The target is a PPOX class F420-dependent oxidoreductase from Chloroflexota.

Target sequence: MAQIDQSDRFAALKKHQYANLFTYRKSGEAVKTPVWFALSGGKAYVMTTGDSGKVKRIRNNGRVLIGPSDQSGNPRGETIDAMARVLGPEEVEVAKEALDRKYGLIKAVFDFFMNVRGTQRAWVEITEAN

Starting minibinder sequence: MSEIFKEVEKIIEKILKEDPEAKKLFEDTPKEVRGMSEEETEKFMSKKSKYLNNPKYSLVLLYAGYRAGVFSEENFEKYDDLLKELLKEIEENQ

Computed backbone of the complex, before any changes:
Amino acid sequence: MAQIDQSDRFAALKKHQYANLFTYRKSGEAVKTPVWFALSGGKAYVMTTGDSGKVKRIRNNGRVLIGPSDQSGNPRGETIDAMARVLGPEEVEVAKEALDRKYGLIKAVFDFFMNVRGTQRAWVEITEAN
Amino acid sequence: MSEIFKEVEKIIEKILKEDPEAKKLFEDTPKEVRGMSEEETEKFMSKKSKYLNNPKYSLVLLYAGYRAGVFSEENFEKYDDLLKELLKEIEENQ
């Protein structure tokens, strides 16, 4: 097999503002949430709150599905298998930079609202399954 | 009261008088944000993302958070660079 560029795995996401991220409960039930994401270095990065249900689910089970969506979560393309992990403090800069580049002022306003509520942010790295 | 917060209040007063959609957003937001969990707050902000594309409505949302007790004047002072950018863009789009 030719060396497959991991950015090609997520290439279908490039033109989209939003994605649906599917994370799993312990029961195996999938929970769909629309998320902001940004692509960098063949990976996808998601910003969310540290106490969110998706963070808890990812810490328990790193298997996820991700696919492009509109703002309301309506699918805009195929959903793919992936692995997610919550980034540690020394790893978050690449994710922050990628999200800042994509969303700019919109993210700054979102961050204001969330930060002044005292909400800790979590940063999720999404990579090819397996 | 900081200089930036006074400027925000002045601009908000004008916006609410002149823009019925902004007024509705300002009036509805406190009802929606009171008592929200962190996850509910994330969903609320995602739902309002269409307004975040517009500096005027972004400022209205932030000020509504202040009036709902979610934010303080000190919070506005801490984020003065963001507020200055929003005010600049609002002025340029007038």

All structures and binding outcomes described here are computational predictions, not measurements.

The first variant carries L86F, in helix 5 of the binder, and is predicted to impair binding severely. L86 rests against target L105 and V109, whereas the variant cannot be placed on the target reliably. The rigid ring may fit this spot less easily than leucine. The starting design remains the current lead.

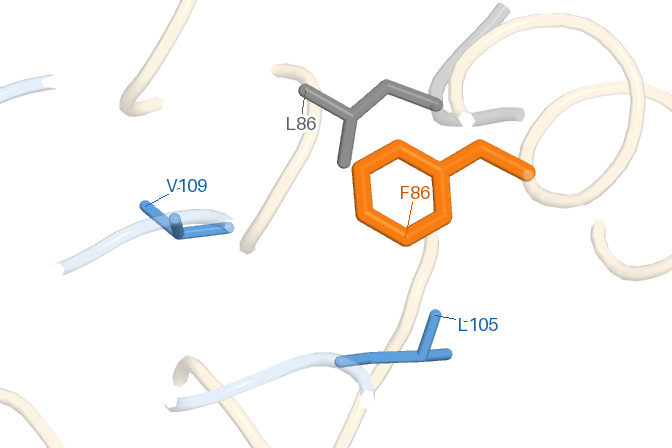
L86F beside target L105 and V109, with the old side chain in gray, the new one in orange and target residues in blue. Each close-up shows one of several predicted models, with close polar atoms joined by dashes; a bond that most other predictions lack is treated as absent in the text.

S46I, in helix 3, is predicted to improve binding. Serine only grazes target Q71, while isoleucine lies against target P34, V35 and W36. A branched hydrocarbon probably covers this largely nonpolar patch better than a small hydroxyl can. Nearby, binder E42 gains contact with target F110, and binder M45 with target V109. This variant becomes the current lead.

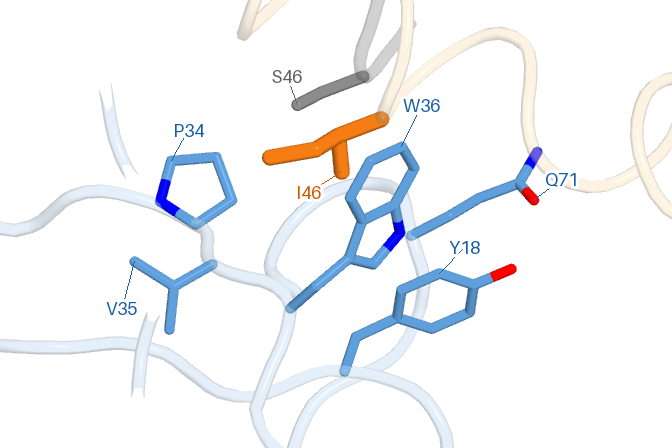
S46I with target Y18, P34, V35, W36 and Q71.

Shortening an acidic side chain in helix 3 with E38D is predicted to stabilize the complex. Both residues hydrogen-bond to target T119 and sit near the like charge of target D51, but aspartate adds contact with target T49 and a salt bridge to target R117. The shorter chain seems to position the same charge more usefully, and the mutation is kept.

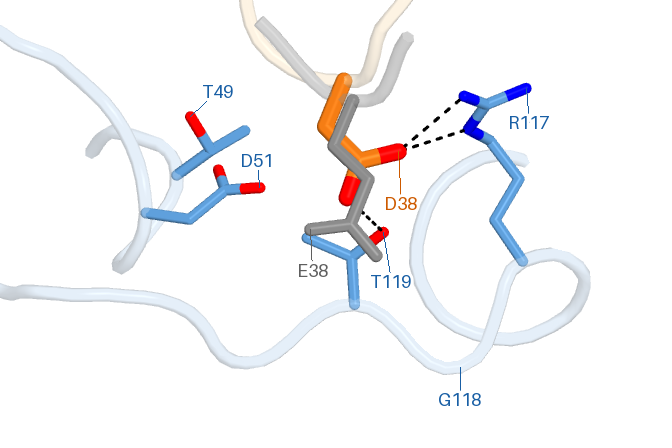
E38D among target T49, D51, R117 and T119.

F71I/L82N/L86M, spanning a loop and helix 5, is predicted to destabilize the complex greatly. Binder position 71 loses target F112, position 82 loses target A108 and V109, and position 86 leaves target L105 for a faint touch on V109. Thinner hydrophobic cover over this target helix is a likely cause, though no single mutation can be blamed.

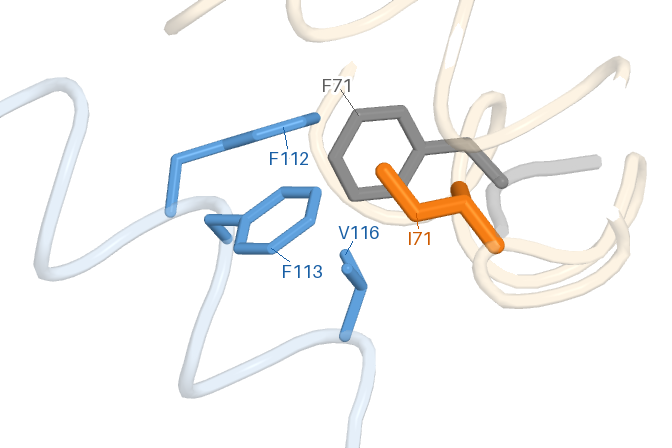
F71I with target F112, F113 and V116.

The variant D38E/I46F/L52F/N53D, all in helix 3, is predicted to impair binding sharply. Binder F46 extends to target Y18 and Q71, D53 hydrogen-bonds to target Q17, and F52 keeps the partners leucine had. However, restoring E38 gives up the salt bridge to target R117. That loss, or the bulk of the new rings, may outweigh the added contacts.

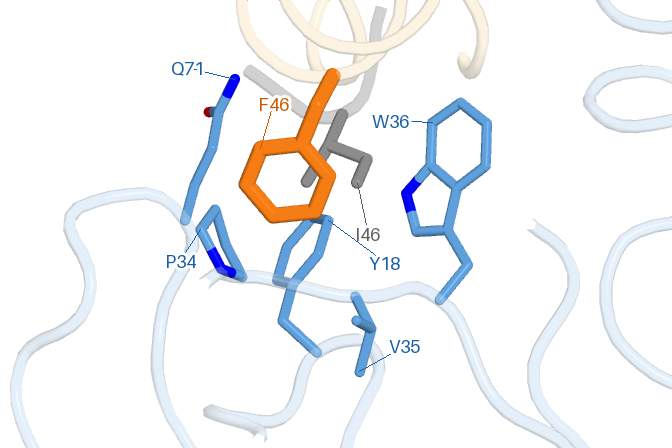
I46F against target Y18, P34, V35, W36 and Q71.

With M45K, in helix 3, the complex is predicted to be strongly destabilized. Methionine nestles among target W36, V109, F110 and F113, and the lysine variant has no dependable bound arrangement. Although both side chains are long and flexible, burying a charge among these nonpolar groups would probably be costly.

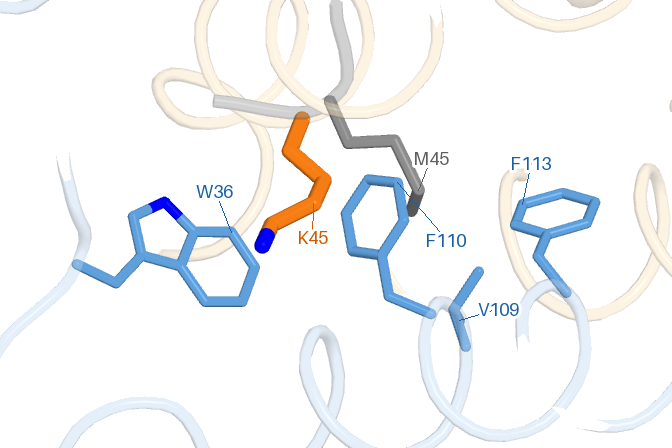
M45K amid target W36, V109, F110 and F113.

L86F returns, now on the lead carrying E38D/S46I, and is predicted to impair binding. Leucine here touches target L105, and phenylalanine reaches target V109 as well. Meanwhile, binder Y79 trades its contact with target V116 for a hydrogen bond to target N115. These changes do not clearly explain the result, and leucine stays.

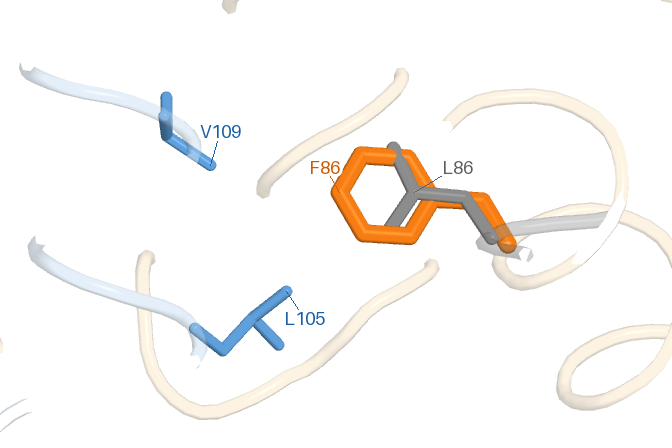
L86F next to target L105 and V109.

Combining helix 3 and helix 4 mutations in I46M/S49Y/L62V is predicted to impair binding heavily. Binder M46 no longer reaches target P34, and Y49 hydrogen-bonds to target Q17 where serine bonded to target W36. The smaller V62 keeps target F112 but loses V109 and F113. Binder M45 also parts from target W36 and V109, suggesting that the mutations together loosen the hydrophobic center.

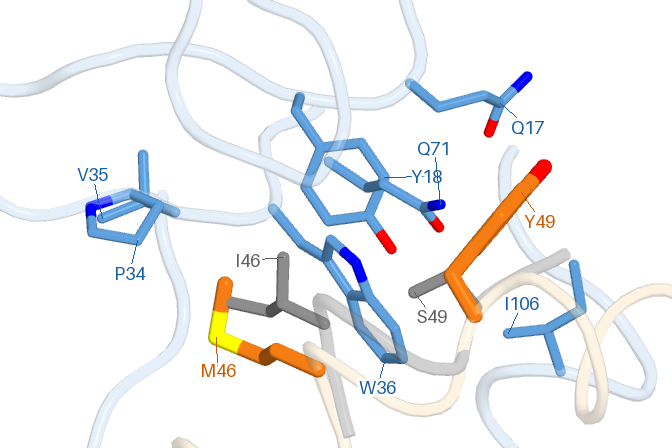
I46M/S49Y with target Q17, Y18, P34, V35, W36 and I106.

D38H/T41Y/Y79H, in helices 3 and 5, is predicted to destabilize the complex. Binder H38 retains the hydrogen bond to target T119 but lacks the salt bridge to target R117. Position 41 shifts from target M114 to F113 and R117, while position 79 loses target N115 and V116. The missing negative charge and the smaller ring at 79 may both contribute.

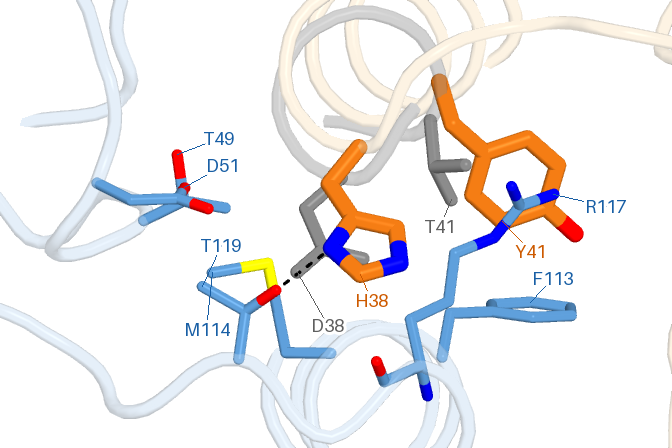
D38H/T41Y near target T49, D51, F113, M114, R117 and T119.

Binding is predicted to improve with L61I/L82F/E85K, in helices 4 and 5. Binder I61 meets target F113, where leucine had no lasting contact, and F82 adds target L105 while keeping A108, V109 and F112. Position 85 has no persistent partner before or after. Fuller cover of the target's nonpolar helix face is a plausible reason, although the mutations are not tested separately. All three enter the current lead.

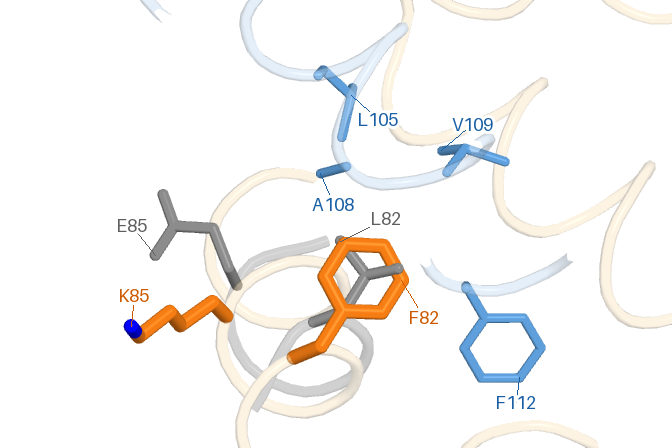
L82F/E85K alongside target L105, A108, V109 and F112.

The loop mutation F71L is predicted to leave binding about unchanged. Leucine touches target F112, F113 and V116 just as phenylalanine does, which suggests that hydrophobic reach matters more here than an aromatic ring. The current lead retains F71.

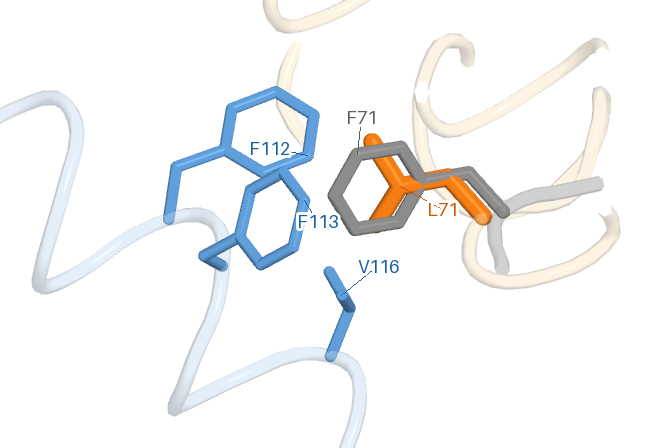
F71L facing target F112, F113 and V116.

E42P, in helix 3, is predicted to destabilize the complex severely. Glutamate hydrogen-bonds to target T48 and the backbone of target T49, and forms a salt bridge with target K54. Proline touches target T49 and F110 but makes none of these polar bonds. Having no backbone amide hydrogen, it may also strain the binder's helix.

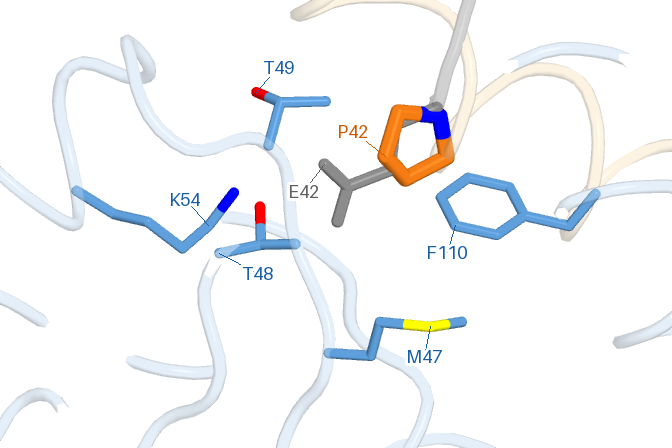
E42P with target M47, T48, T49, K54 and F110.

T41I/K43E/V70I/D80E, spread over helix 3, a loop and helix 5, is predicted to stabilize the complex. Binder I41 keeps threonine's partners, target F113 and M114, but offers them a wholly nonpolar surface. E43 gains contact with target P34, and I70 reaches target R117 where valine only skimmed target V116. Position 80 makes no regular contact in either form. The benefit may be shared among several mutations, and the whole set is carried forward.

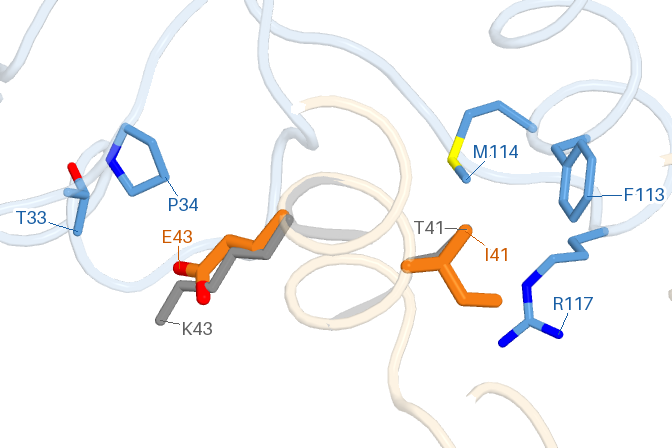
T41I/K43E beside target T33, P34, F113, M114 and R117.

Placing a charge in helix 3 with I46E is predicted to impair binding greatly. Glutamate still touches target P34 and W36 but loses V35, and binder E43 comes away from target P34. As with the original serine, a polar group seems a poorer match for this patch than isoleucine.

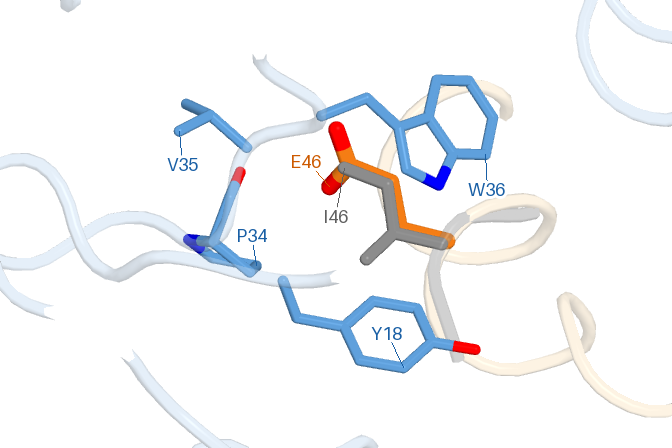
I46E against target Y18, P34, V35 and W36.

E42D, in the same helix, is predicted to destabilize the complex strongly. Aspartate preserves the hydrogen bonds to target T48 and T49 and the salt bridge to target K54, yet loses target F110. Binder D38, I41 and E43 also lose contacts. Perhaps the shorter chain reaches its polar partners only by shifting the helix, so the swap that helps at position 38 does not transfer.

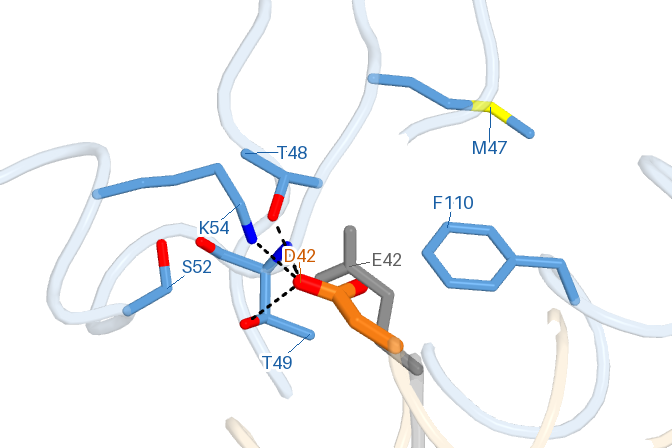
E42D among target T48, T49, S52, K54 and F110.

The variant I41L/K47A/Y79L, in helices 3 and 5, is predicted to impair binding. Binder L41 adds contact with target R117, and A47 keeps the backbone hydrogen bond to target Q71, which needs no particular side chain. L79 holds target F112 but loses V116. Shorter reach at 79 could be responsible, though its effect is not isolated.

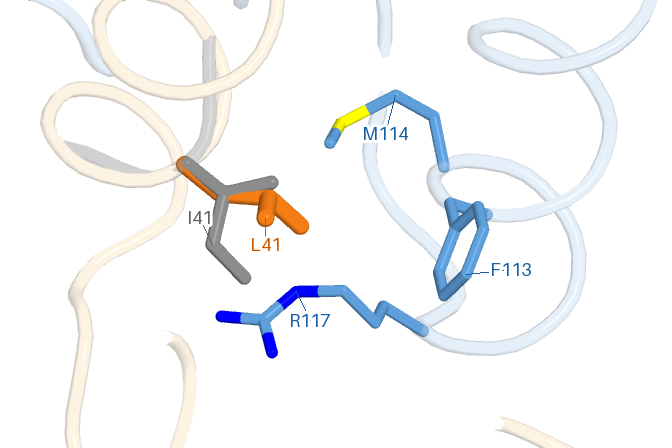
I41L near target F113, M114 and R117.

On its own, L52F in helix 3 is predicted to destabilize the complex. Either side chain touches target I106 and V109, but with phenylalanine, binder L62 loses target V109 and binder Y79 loses target V116. The larger ring may disturb the surrounding fit without finding a new partner.

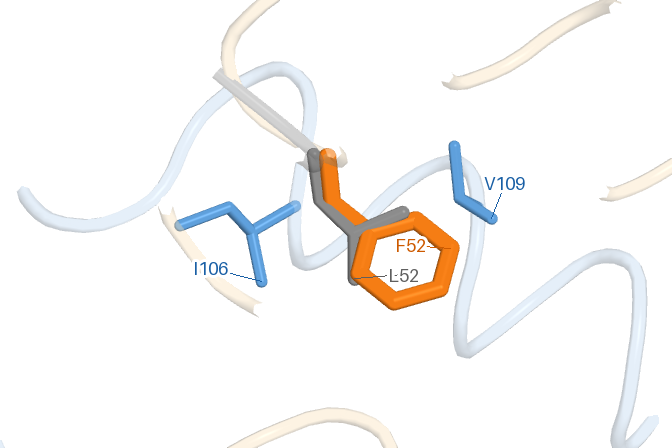
L52F with target I106 and V109.

E42L/I46V/L52Y, all in helix 3, is predicted to impair binding drastically. No trustworthy bound structure emerges, so the new contacts are unknown. Leucine cannot replace the polar bonds from binder E42 to target T48, T49 and K54. Valine at 46 and tyrosine at 52 may also fit their nonpolar sites poorly.

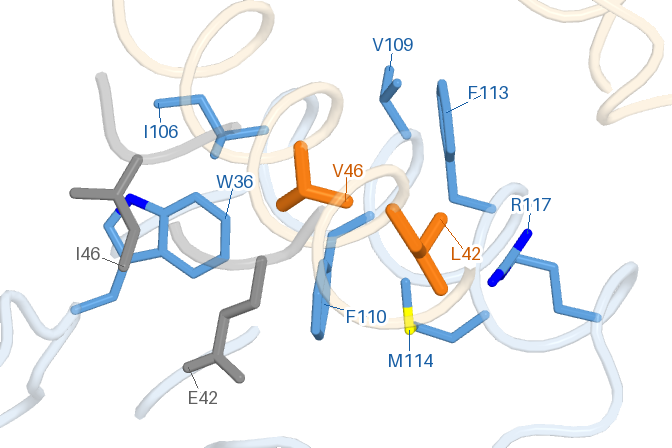
E42L/I46V, with the variant laid onto the earlier design's pose, near target W36, I106, V109, F110, F113, M114 and R117.

The best design overall carries E38D/T41I/K43E/S46I/L61I/V70I/D80E/L82F/E85K. It is predicted to bind far better than the starting design, and its interface is modelled with confidence.

Final sequence: MSEIFKEVEKIIEKILKEDPEAKKLFEDTPKEVRGMSDEEIEEFMIKKSKYLNNPKYSLVILYAGYRAGIFSEENFEKYEDFLKKLLKEIEENQ

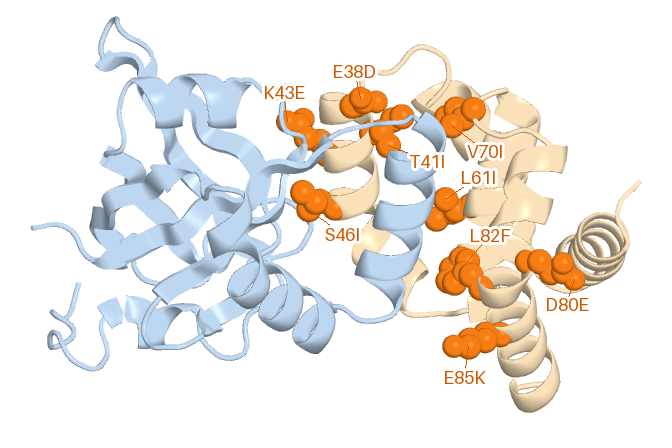
The final complex, with the target in pale blue, the binder in pale orange and side chains that differ from the start as orange spheres.

For this target, the predictions favor broad hydrophobic cover of the helical surface from L105 to V116. The binder supplies it through I41, M45, L52, I61, L62, F71, Y79, F82 and L86, with leucine serving about equally well at 71. Binder I46 extends that cover to target P34, V35 and W36, where isoleucine is preferred to serine or glutamate.

Beside this nonpolar surface, the predictions favor acidic residues of particular lengths: aspartate at binder position 38, facing target R117 and T119, and glutamate at 42, facing target T48, T49 and K54. They disfavor lysine at binder position 45, an acid at 46, phenylalanine in place of leucine at 52 or 86, and shortening or removing the acid at 42. Combinations that trim hydrophobic contact at binder positions 62, 79 or 82 also fare poorly in the predictions, although those effects are not separated from the accompanying mutations.